A tryptophan lies among the valines, leucines and phenylalanines on the strands of this target site, bordered by loops that carry histidines. The target is a regulator from Streptomyces, possibly a single domain of it, and its partner is a 68-residue minibinder. All structures here are predictions, and every binding outcome is computed from them rather than measured.

Target sequence: MTEHAHPSDRAHGNPLGTLELLTTLQFRPVPPGHAGIDCRFGYSVDDPFAVRMDLLVTAETRVTWVVGRDLLSAGTDRLSGEGDCKVWPSTGPGGRPSLHLRLESPHGHATFAADLTVLRRWLEDTYAMVPSGSEGALLDWATLTESLLPPV

Starting binder: MRRRLRVGRLVFRAEQIEVLEDDPNKLALKYKADDGEEYYIILNKRTKEAMVLYLDGSVKEVAPYRFE

Modelled complex:
């Protein structure tokens, strides 16, 4: 146990049940040295199977993609996913490990690259908060409440 | 006077541009085309490259830009 091993900011100061990572994504296949876009990755116990990727167009304007947490985690190790979302590890500029994400929508697609080491560490923090296999227990209350409401 | 923004092969008319954010490194725009389609356009002032995004986050274009 060594909390000092994480030079990232937030001295464990996440709002209860949420975790965020702010990092820069690069577009592919744009040449190295170009600017990227800031992205806020978000995880909440309220949606425990998913990770939100907010592309920050401005401080007040964002575009959101939603990716499965387990898919993202598997993608740190090997090409994972199919159809609308594929995630795989690669090598970025200077030989730094990179995580690539190809996301598709009705209009088209986007391929992003993120720092693999940073994202893997953050994903580990989400699994420390909500272990693999524990996600369903968080949703049992929501399911029960929904079954008590009349169909509409 | 400048009337158009070009990003690669795409042309955007200035009168249909809304400026969302303008700082020394970045110009973020929203564009509404005649057919109602909307885009975010993010210009990097250091690299002279722009990204054109559909509102759903997919990429329409990434290319050098210039004002005409």
């Amino acid at each position: 146990m060594t909390e000092h091993a994480h030079p990232s900011d937030r001295a464990h100061g996440n709002p209860l049940g949420t975790l965020e990572l702010l990092t820069t994504l690069q577009f592919r296949p744009v040449p190295p040295g170009h600017a990227g876009i800031d992205c806020r990755f978000g995880y909440s116990v309220d949606d425990p199977f998913a990770v939100r990727m907010d592309l920050l167009v401005t401080a007040e304007t964002r575009v959101t993609w939603v990716v499965g947490r387990d898919l993202l985690s598997a993608g740190t190790d090997r090409l994972s996913g199919e159809g609308d979302c594929k995630v795989w590890p690669s090598t970025g500029p200077g030989g730094r490990p990179s995580l690539h994400l190809r996301l598709e929508s009705p209009h088209g697609h986007a391929t992003f690259a993120a720092d693999l080491t940073v994202l893997r560490r953050w994903l580990e923090d989400t699994y420390a908060m909500v272990p693999s296999g524990s996600e369903g227990a968080l949703l049992d209350w929501a399911t029960l409440t929904e079954s008590l409401l009349p169909p509409v | 006077m400048r009337r158009r923004l070009r990003v690669g092969r795409l042309v955007f008319r200035a009168e249909q541009i809304e400026v969302l954010e303008d700082d020394p490194n970045k110009l973020a725009l929203k564009y509404k085309a005649d057919d109602g389609e909307e885009y975010y356009i993010i210009l990097n002032k250091r690299t002279k490259e722009a990204m054109v995004l559909y509102l759903d986050g997919s990429v329409k274009e990434v290319a050098p830009y210039r004002f005409e």

Each round makes swaps in the reference, the best binder so far, and is judged against it.

## Round 1: R46I

With R46I, in a binder loop, predicted binding is reduced. The arginine only grazes target G33, and isoleucine makes no steady contact. Elsewhere, binder E37 loses its hydrogen bond to target H107, and packing lapses between binder N44 and target A35 and between binder D56 and target H107. This loop position may be too exposed to reward a hydrophobic side chain.

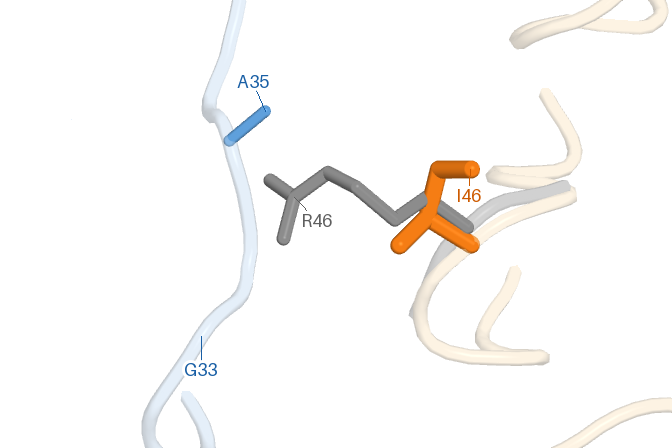
R46I beside target G33 and A35, with the old side chain gray, the new one orange and target residues blue. Each close-up shows one of several predicted models, with close polar atoms joined by dashes; the text counts only contacts that most of the models share.

## Round 2: L53M

L53M, on the binder's sixth strand, outperforms the reference in silico. Leucine brushes target I37, whereas methionine also reaches lightly toward target L55, V57 and V63. Its longer, flexible chain probably follows this hydrophobic surface more closely. Binder D56 gains a hydrogen bond to the backbone of target H107, although binder N44 leaves target A35. M53 is carried forward.

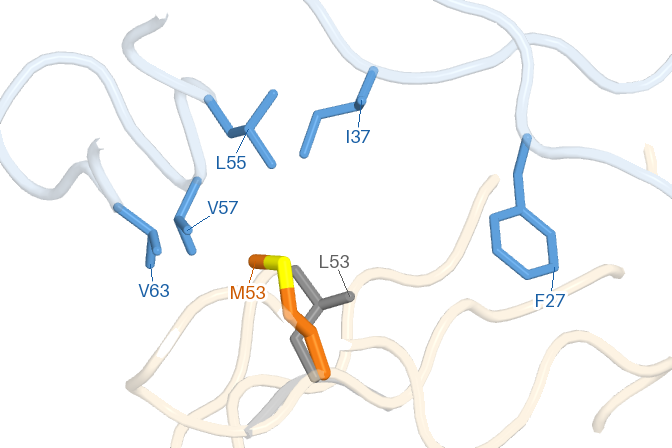
L53M with target F27, I37, L55, V57 and V63.

## Round 3: Y40V

Y40V, on the binder's fifth strand, gives a large predicted loss. Tyrosine lies across target V57, T61 and V63, and with valine the complex can no longer be modelled confidently. A short, branched side chain presumably cannot span the patch that the ring covers.

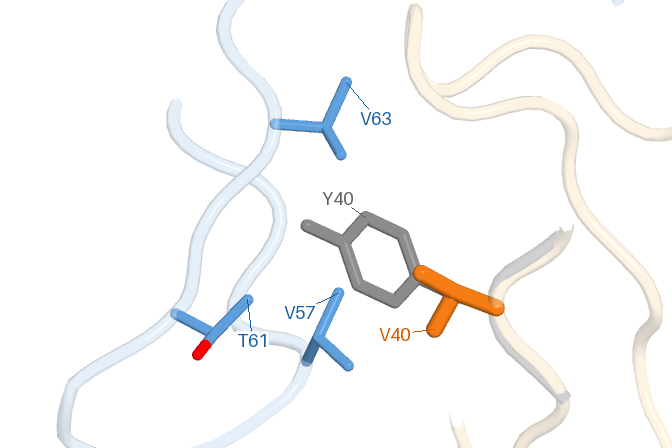
Y40V laid onto the earlier pose, with target V57, T61 and V63.

## Round 4: K26L and S58R

Together, K26L and S58R make a far poorer predicted binder, with no reliable pose. K26, on the binder's fourth strand, hydrogen-bonds to the backbone of target V57, which a leucine side chain cannot do. Binder S58, in a loop, bonds to target S105 and rests against target G108 and H109, where arginine may be too bulky. Either swap could be responsible.

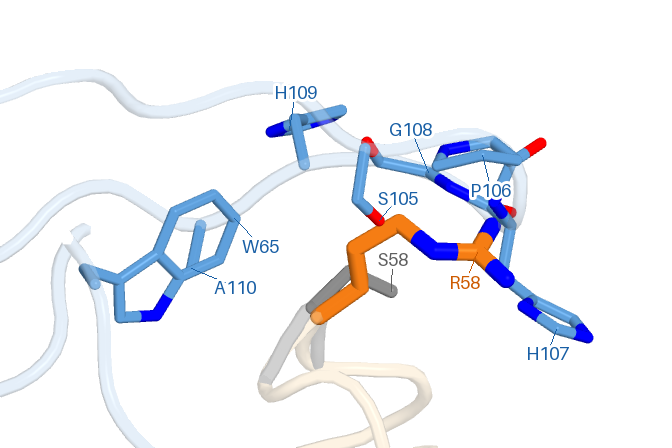
S58R laid onto the earlier pose, with target W65 and S105 through A110.

## Round 5: D22N and M53L

The pair D22N and M53L underperforms badly in silico. Position 22, on the binder's third strand, has no steady target contact with either residue. Leucine at binder position 53 retreats to a light touch on target I37, giving up target L55, V57 and V63. This agrees with round 2, though removing the charge of binder D22 may also contribute.

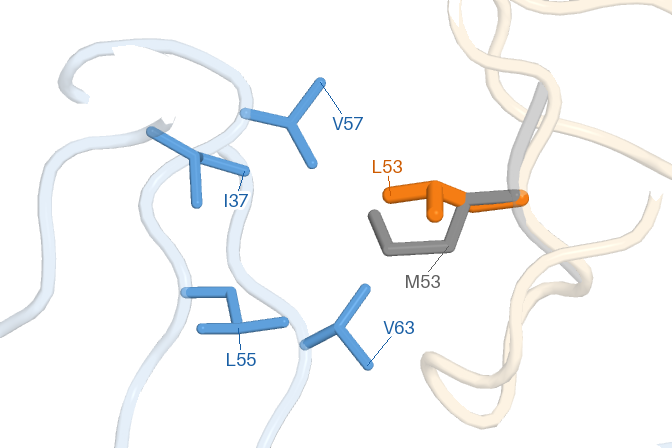
M53L with target I37, L55, V57 and V63.

## Round 6: G57M

Predicted binding is sharply reduced by G57M, in the binder loop after the sixth strand. Glycine sits just within reach of target L55, V63, W65, A110 and F112. Such neighbors might seem to invite methionine, yet its placement on the target is uncertain. There may be no room for a side chain, or the loop may need a backbone shape that glycine adopts most easily.

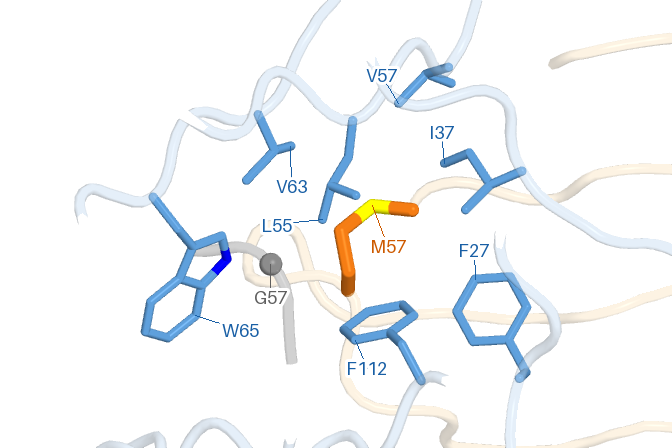
G57M with target F27, I37, L55, V57, V63, W65 and F112.

## Round 7: A28Y and I42V

Combining A28Y with I42V is computed to be strongly unfavorable, and no dependable pose emerges. A28, on the binder's fourth strand, skims target V57 and T58, while I42, on its fifth, presses against target V57. Tyrosine could crowd that spot and valine could fall short of it, but the effects cannot be separated.

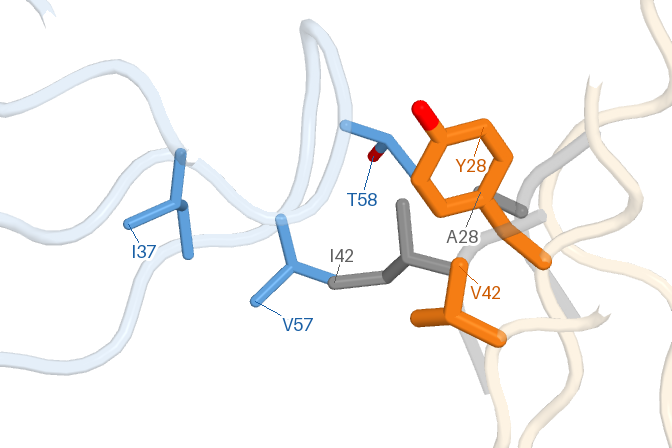
A28Y and I42V with target I37, V57 and T58.

## Round 8: L55F and V62I

L55F with V62I yields a predicted loss. Binder loop position 55 only grazes target V63, with or without the ring. On the binder's seventh strand, isoleucine keeps the valine's contacts with target F27 and V30 but drops target H34. Binder N44 regains target A35, yet overall the extra bulk brings no benefit.

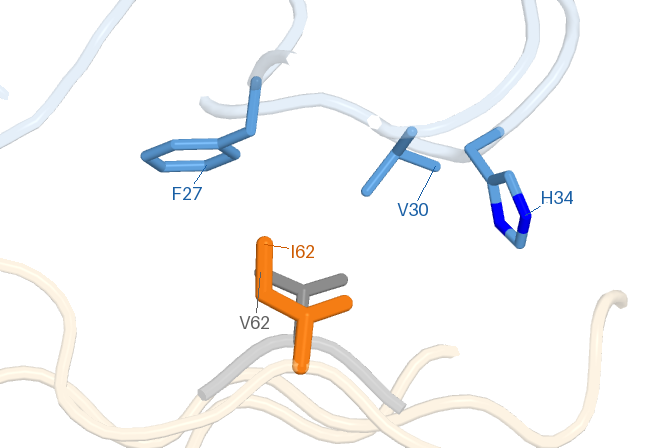
V62I with target F27, V30 and H34.

## Round 9: Y40R and V59I

The variant carrying Y40R and V59I is a much poorer predicted binder, and its pose is unresolved. Arginine replaces the binder's ring with a charge over the largely nonpolar target V57, T61 and V63. Binder V59, in a loop, nestles against target F27 and A110 and forms a backbone-to-backbone hydrogen bond with target H109, an arrangement isoleucine might strain. Given round 3, losing the tyrosine could be explanation enough.

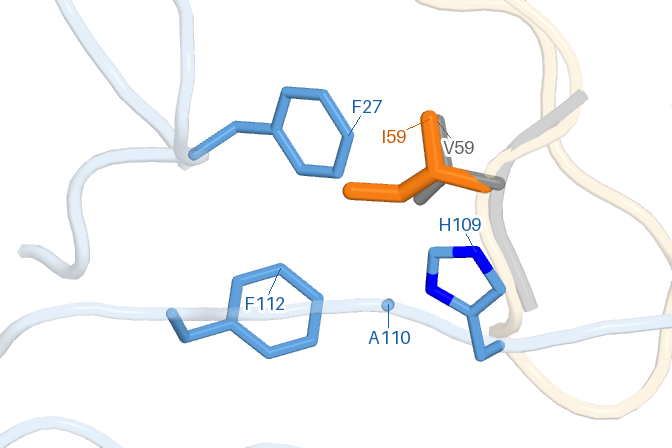
V59I laid onto the earlier pose, with target F27, H109, A110 and F112.

## Round 10: K30H and S58A

With K30H and S58A, predicted binding is improved. Position 30, on the binder's fourth strand, makes no steady contact before or after. Alanine at binder position 58 gives up the hydrogen bond to target S105 but lies against target H107 as well as G108 and H109, suggesting that small size matters more here than a hydroxyl. Binder E49 also gains a bond to the backbone of target A35. Neither swap is tested alone, and both join the reference.

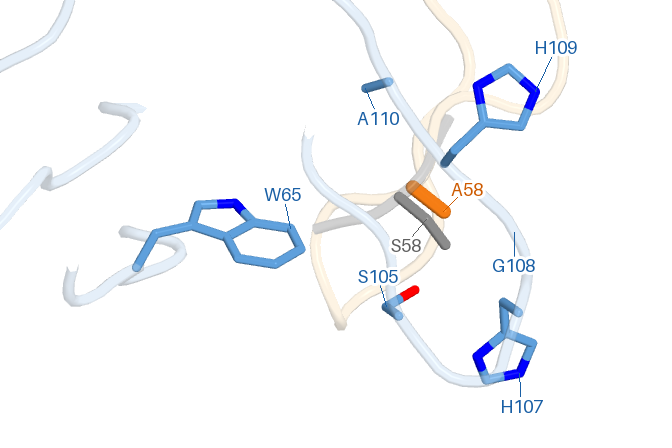
S58A with target W65, S105 and H107 through A110.

## Round 11: R2P and E49W

R2P and E49W together bring a predicted gain. Position 2, in the binder's N-terminal loop, has no steady contact in either form. On the binder's sixth strand, tryptophan gives up the glutamate's bond to target A35 but covers target V30 as well as H34, a surface suited to a broad ring. Binder T47 now bonds to the backbone of target H34, and binder M53 settles against target V63. The tryptophan is the likelier cause, though it is not isolated. Both swaps are kept.

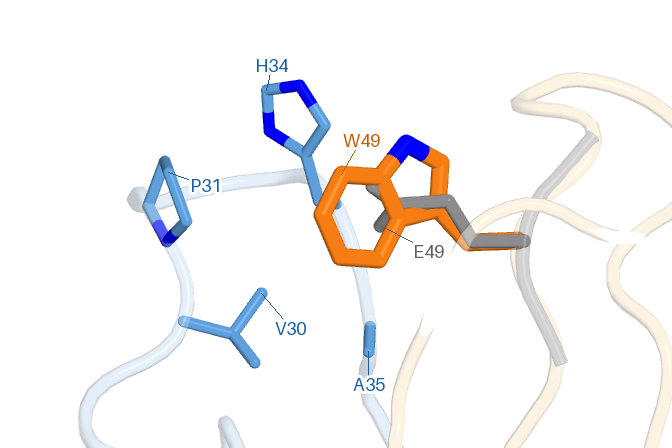
E49W with target V30, P31, H34 and A35.

## Round 12: A28N and Y40L

A28N paired with Y40L underperforms by a wide margin in silico, leaving no trustworthy pose. Binder A28 now rests on target V57, a poor partner for polar asparagine. Leucine keeps binder position 40 hydrophobic but lacks the tyrosine's reach across target V57, T61 and V63. Both swaps may contribute.

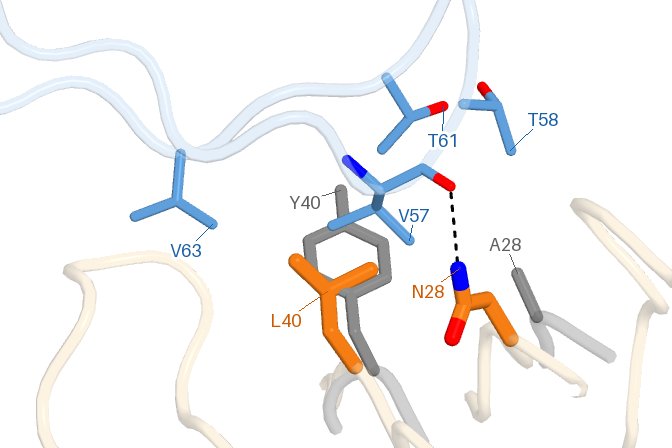
Y40L and A28N with target V57, T58, T61 and V63.

## Round 13: L55W and G57I

A large predicted loss follows L55W and G57I. Binder position 55 still only brushes target V63. Where the binder's glycine skims target V63, W65 and A110, isoleucine presses into target L55, V63 and F112.

The rest of the interface shifts. Binder T47 trades its bond to target H34 for contact with G33, binder W49 moves from target V30 to P32, binder V62 picks up target P31, and binder Y40 loses target V63. The added bulk seems to displace the binder, so new hydrophobic contacts need not mean a better fit.

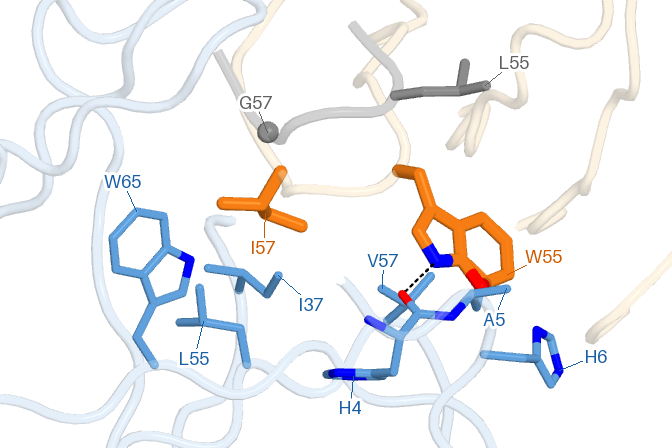
G57I and L55W with target H4, A5, H6, I37, L55, V57 and W65.

## Round 14: I42Y

I42Y, on the binder's fifth strand, is computed to be unfavorable. Isoleucine in this reference lightly touches target I37 and V57, and tyrosine packs more firmly against both. The contacts do not explain the outcome.

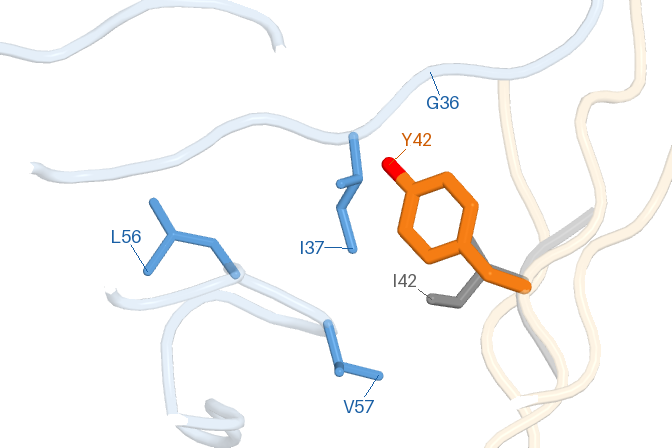
I42Y with target G36, I37, L56 and V57.

## Round 15: Y54K and D56G

Y54K and D56G greatly reduce predicted binding, and the pose becomes uncertain. Y54, on the binder's sixth strand, leans on target H107. Binder D56, in the following loop, hydrogen-bonds to target S105 and to both the side chain and backbone of target H107. The swaps remove the ring and the carboxylate at once, probably releasing this target loop, though their shares are unknown.

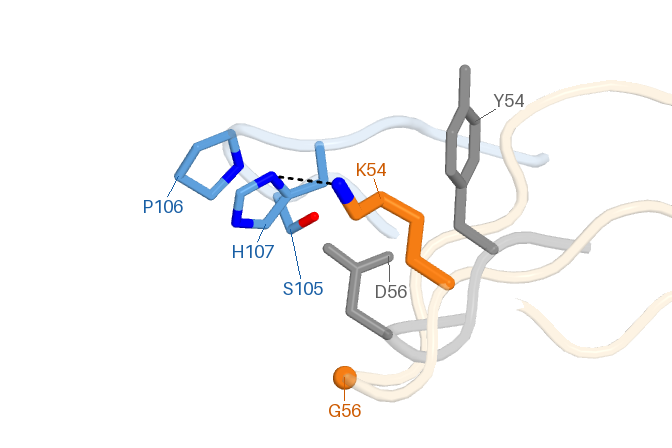
D56G and Y54K with target S105, P106 and H107.

## Round 16: M53Q

M53Q makes a far poorer predicted binder. The binder's methionine sits against target V63, and glutamine gives no convincing pose. The side chains are similar in length, so the likely problem is a polar amide on a hydrophobic surface with few hydrogen-bond partners.

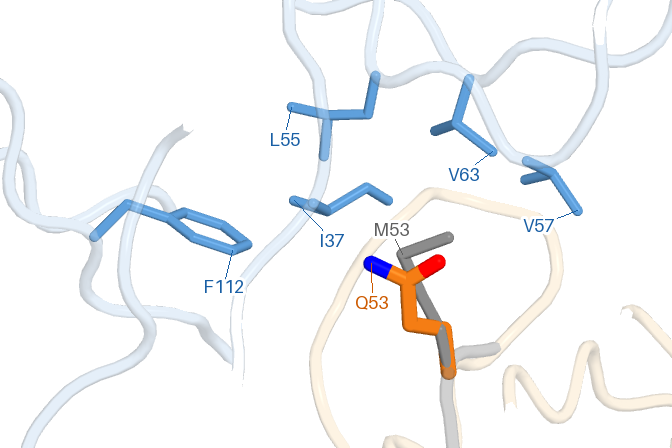
M53Q laid onto the earlier pose, with target I37, L55, V57, V63 and F112.

## Round 17: G57Y

G57Y produces a steep predicted loss. The binder's glycine lies close to target V63, W65 and A110, and with tyrosine the complex has no dependable model. As with methionine and isoleucine, the position appears unable to take a large side chain.

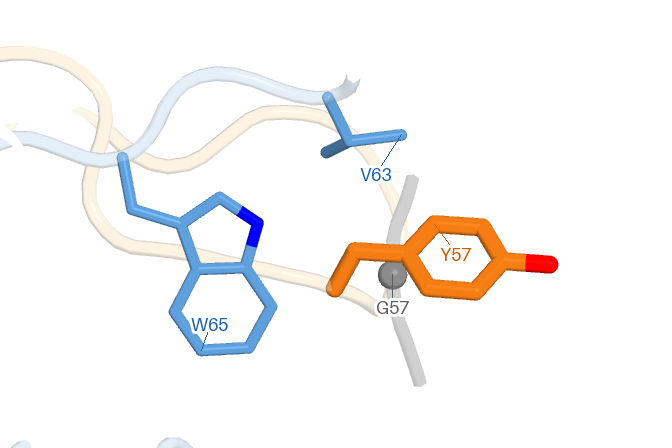
G57Y with target V63 and W65.

## What the target favors

The best design is the reference from round 11, carrying R2P, K30H, E49W, L53M and S58A. It far outperforms the starting binder in silico, and its interface is predicted with confidence.

Final binder: MPRRLRVGRLVFRAEQIEVLEDDPNKLALHYKADDGEEYYIILNKRTKWAMVMYLDGAVKEVAPYRFE

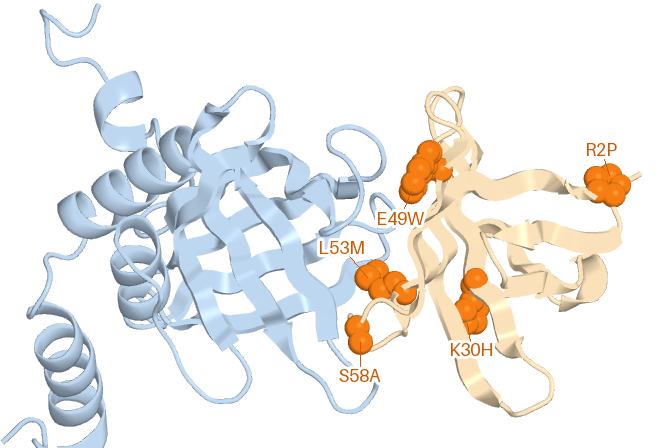
The final complex, with the target pale blue, the binder pale orange and side chains that differ from the start as orange spheres.

On the hydrophobic patch around target V57 and V63, the predictions favor tyrosine at binder position 40 and flexible, nonpolar methionine at 53, the preferences best supported by single swaps. Binder A28 and the hydrogen bond from binder K26 hold the neighboring edge, with L20 and E21 against target T58.

At the target's H107 loop, the favored arrangement has a ring at binder position 54, a hydrogen-bond acceptor at 56, glycine at 57 and a small residue at 58, followed by the backbone bond from binder V59 to target H109. Binder M51, V59 and V62 cover target F27, while a broad ring at binder position 49 suits target V30 and H34. Apart from glycine, these preferences rest on paired swaps or modelled contacts alone.

The predictions argue against large side chains at binder position 57, a smaller side chain at 40 and a polar one at 53. Extra bulk at binder positions 42, 55 and 62 brings no predicted gain in the variants tried, nor does isoleucine at 46.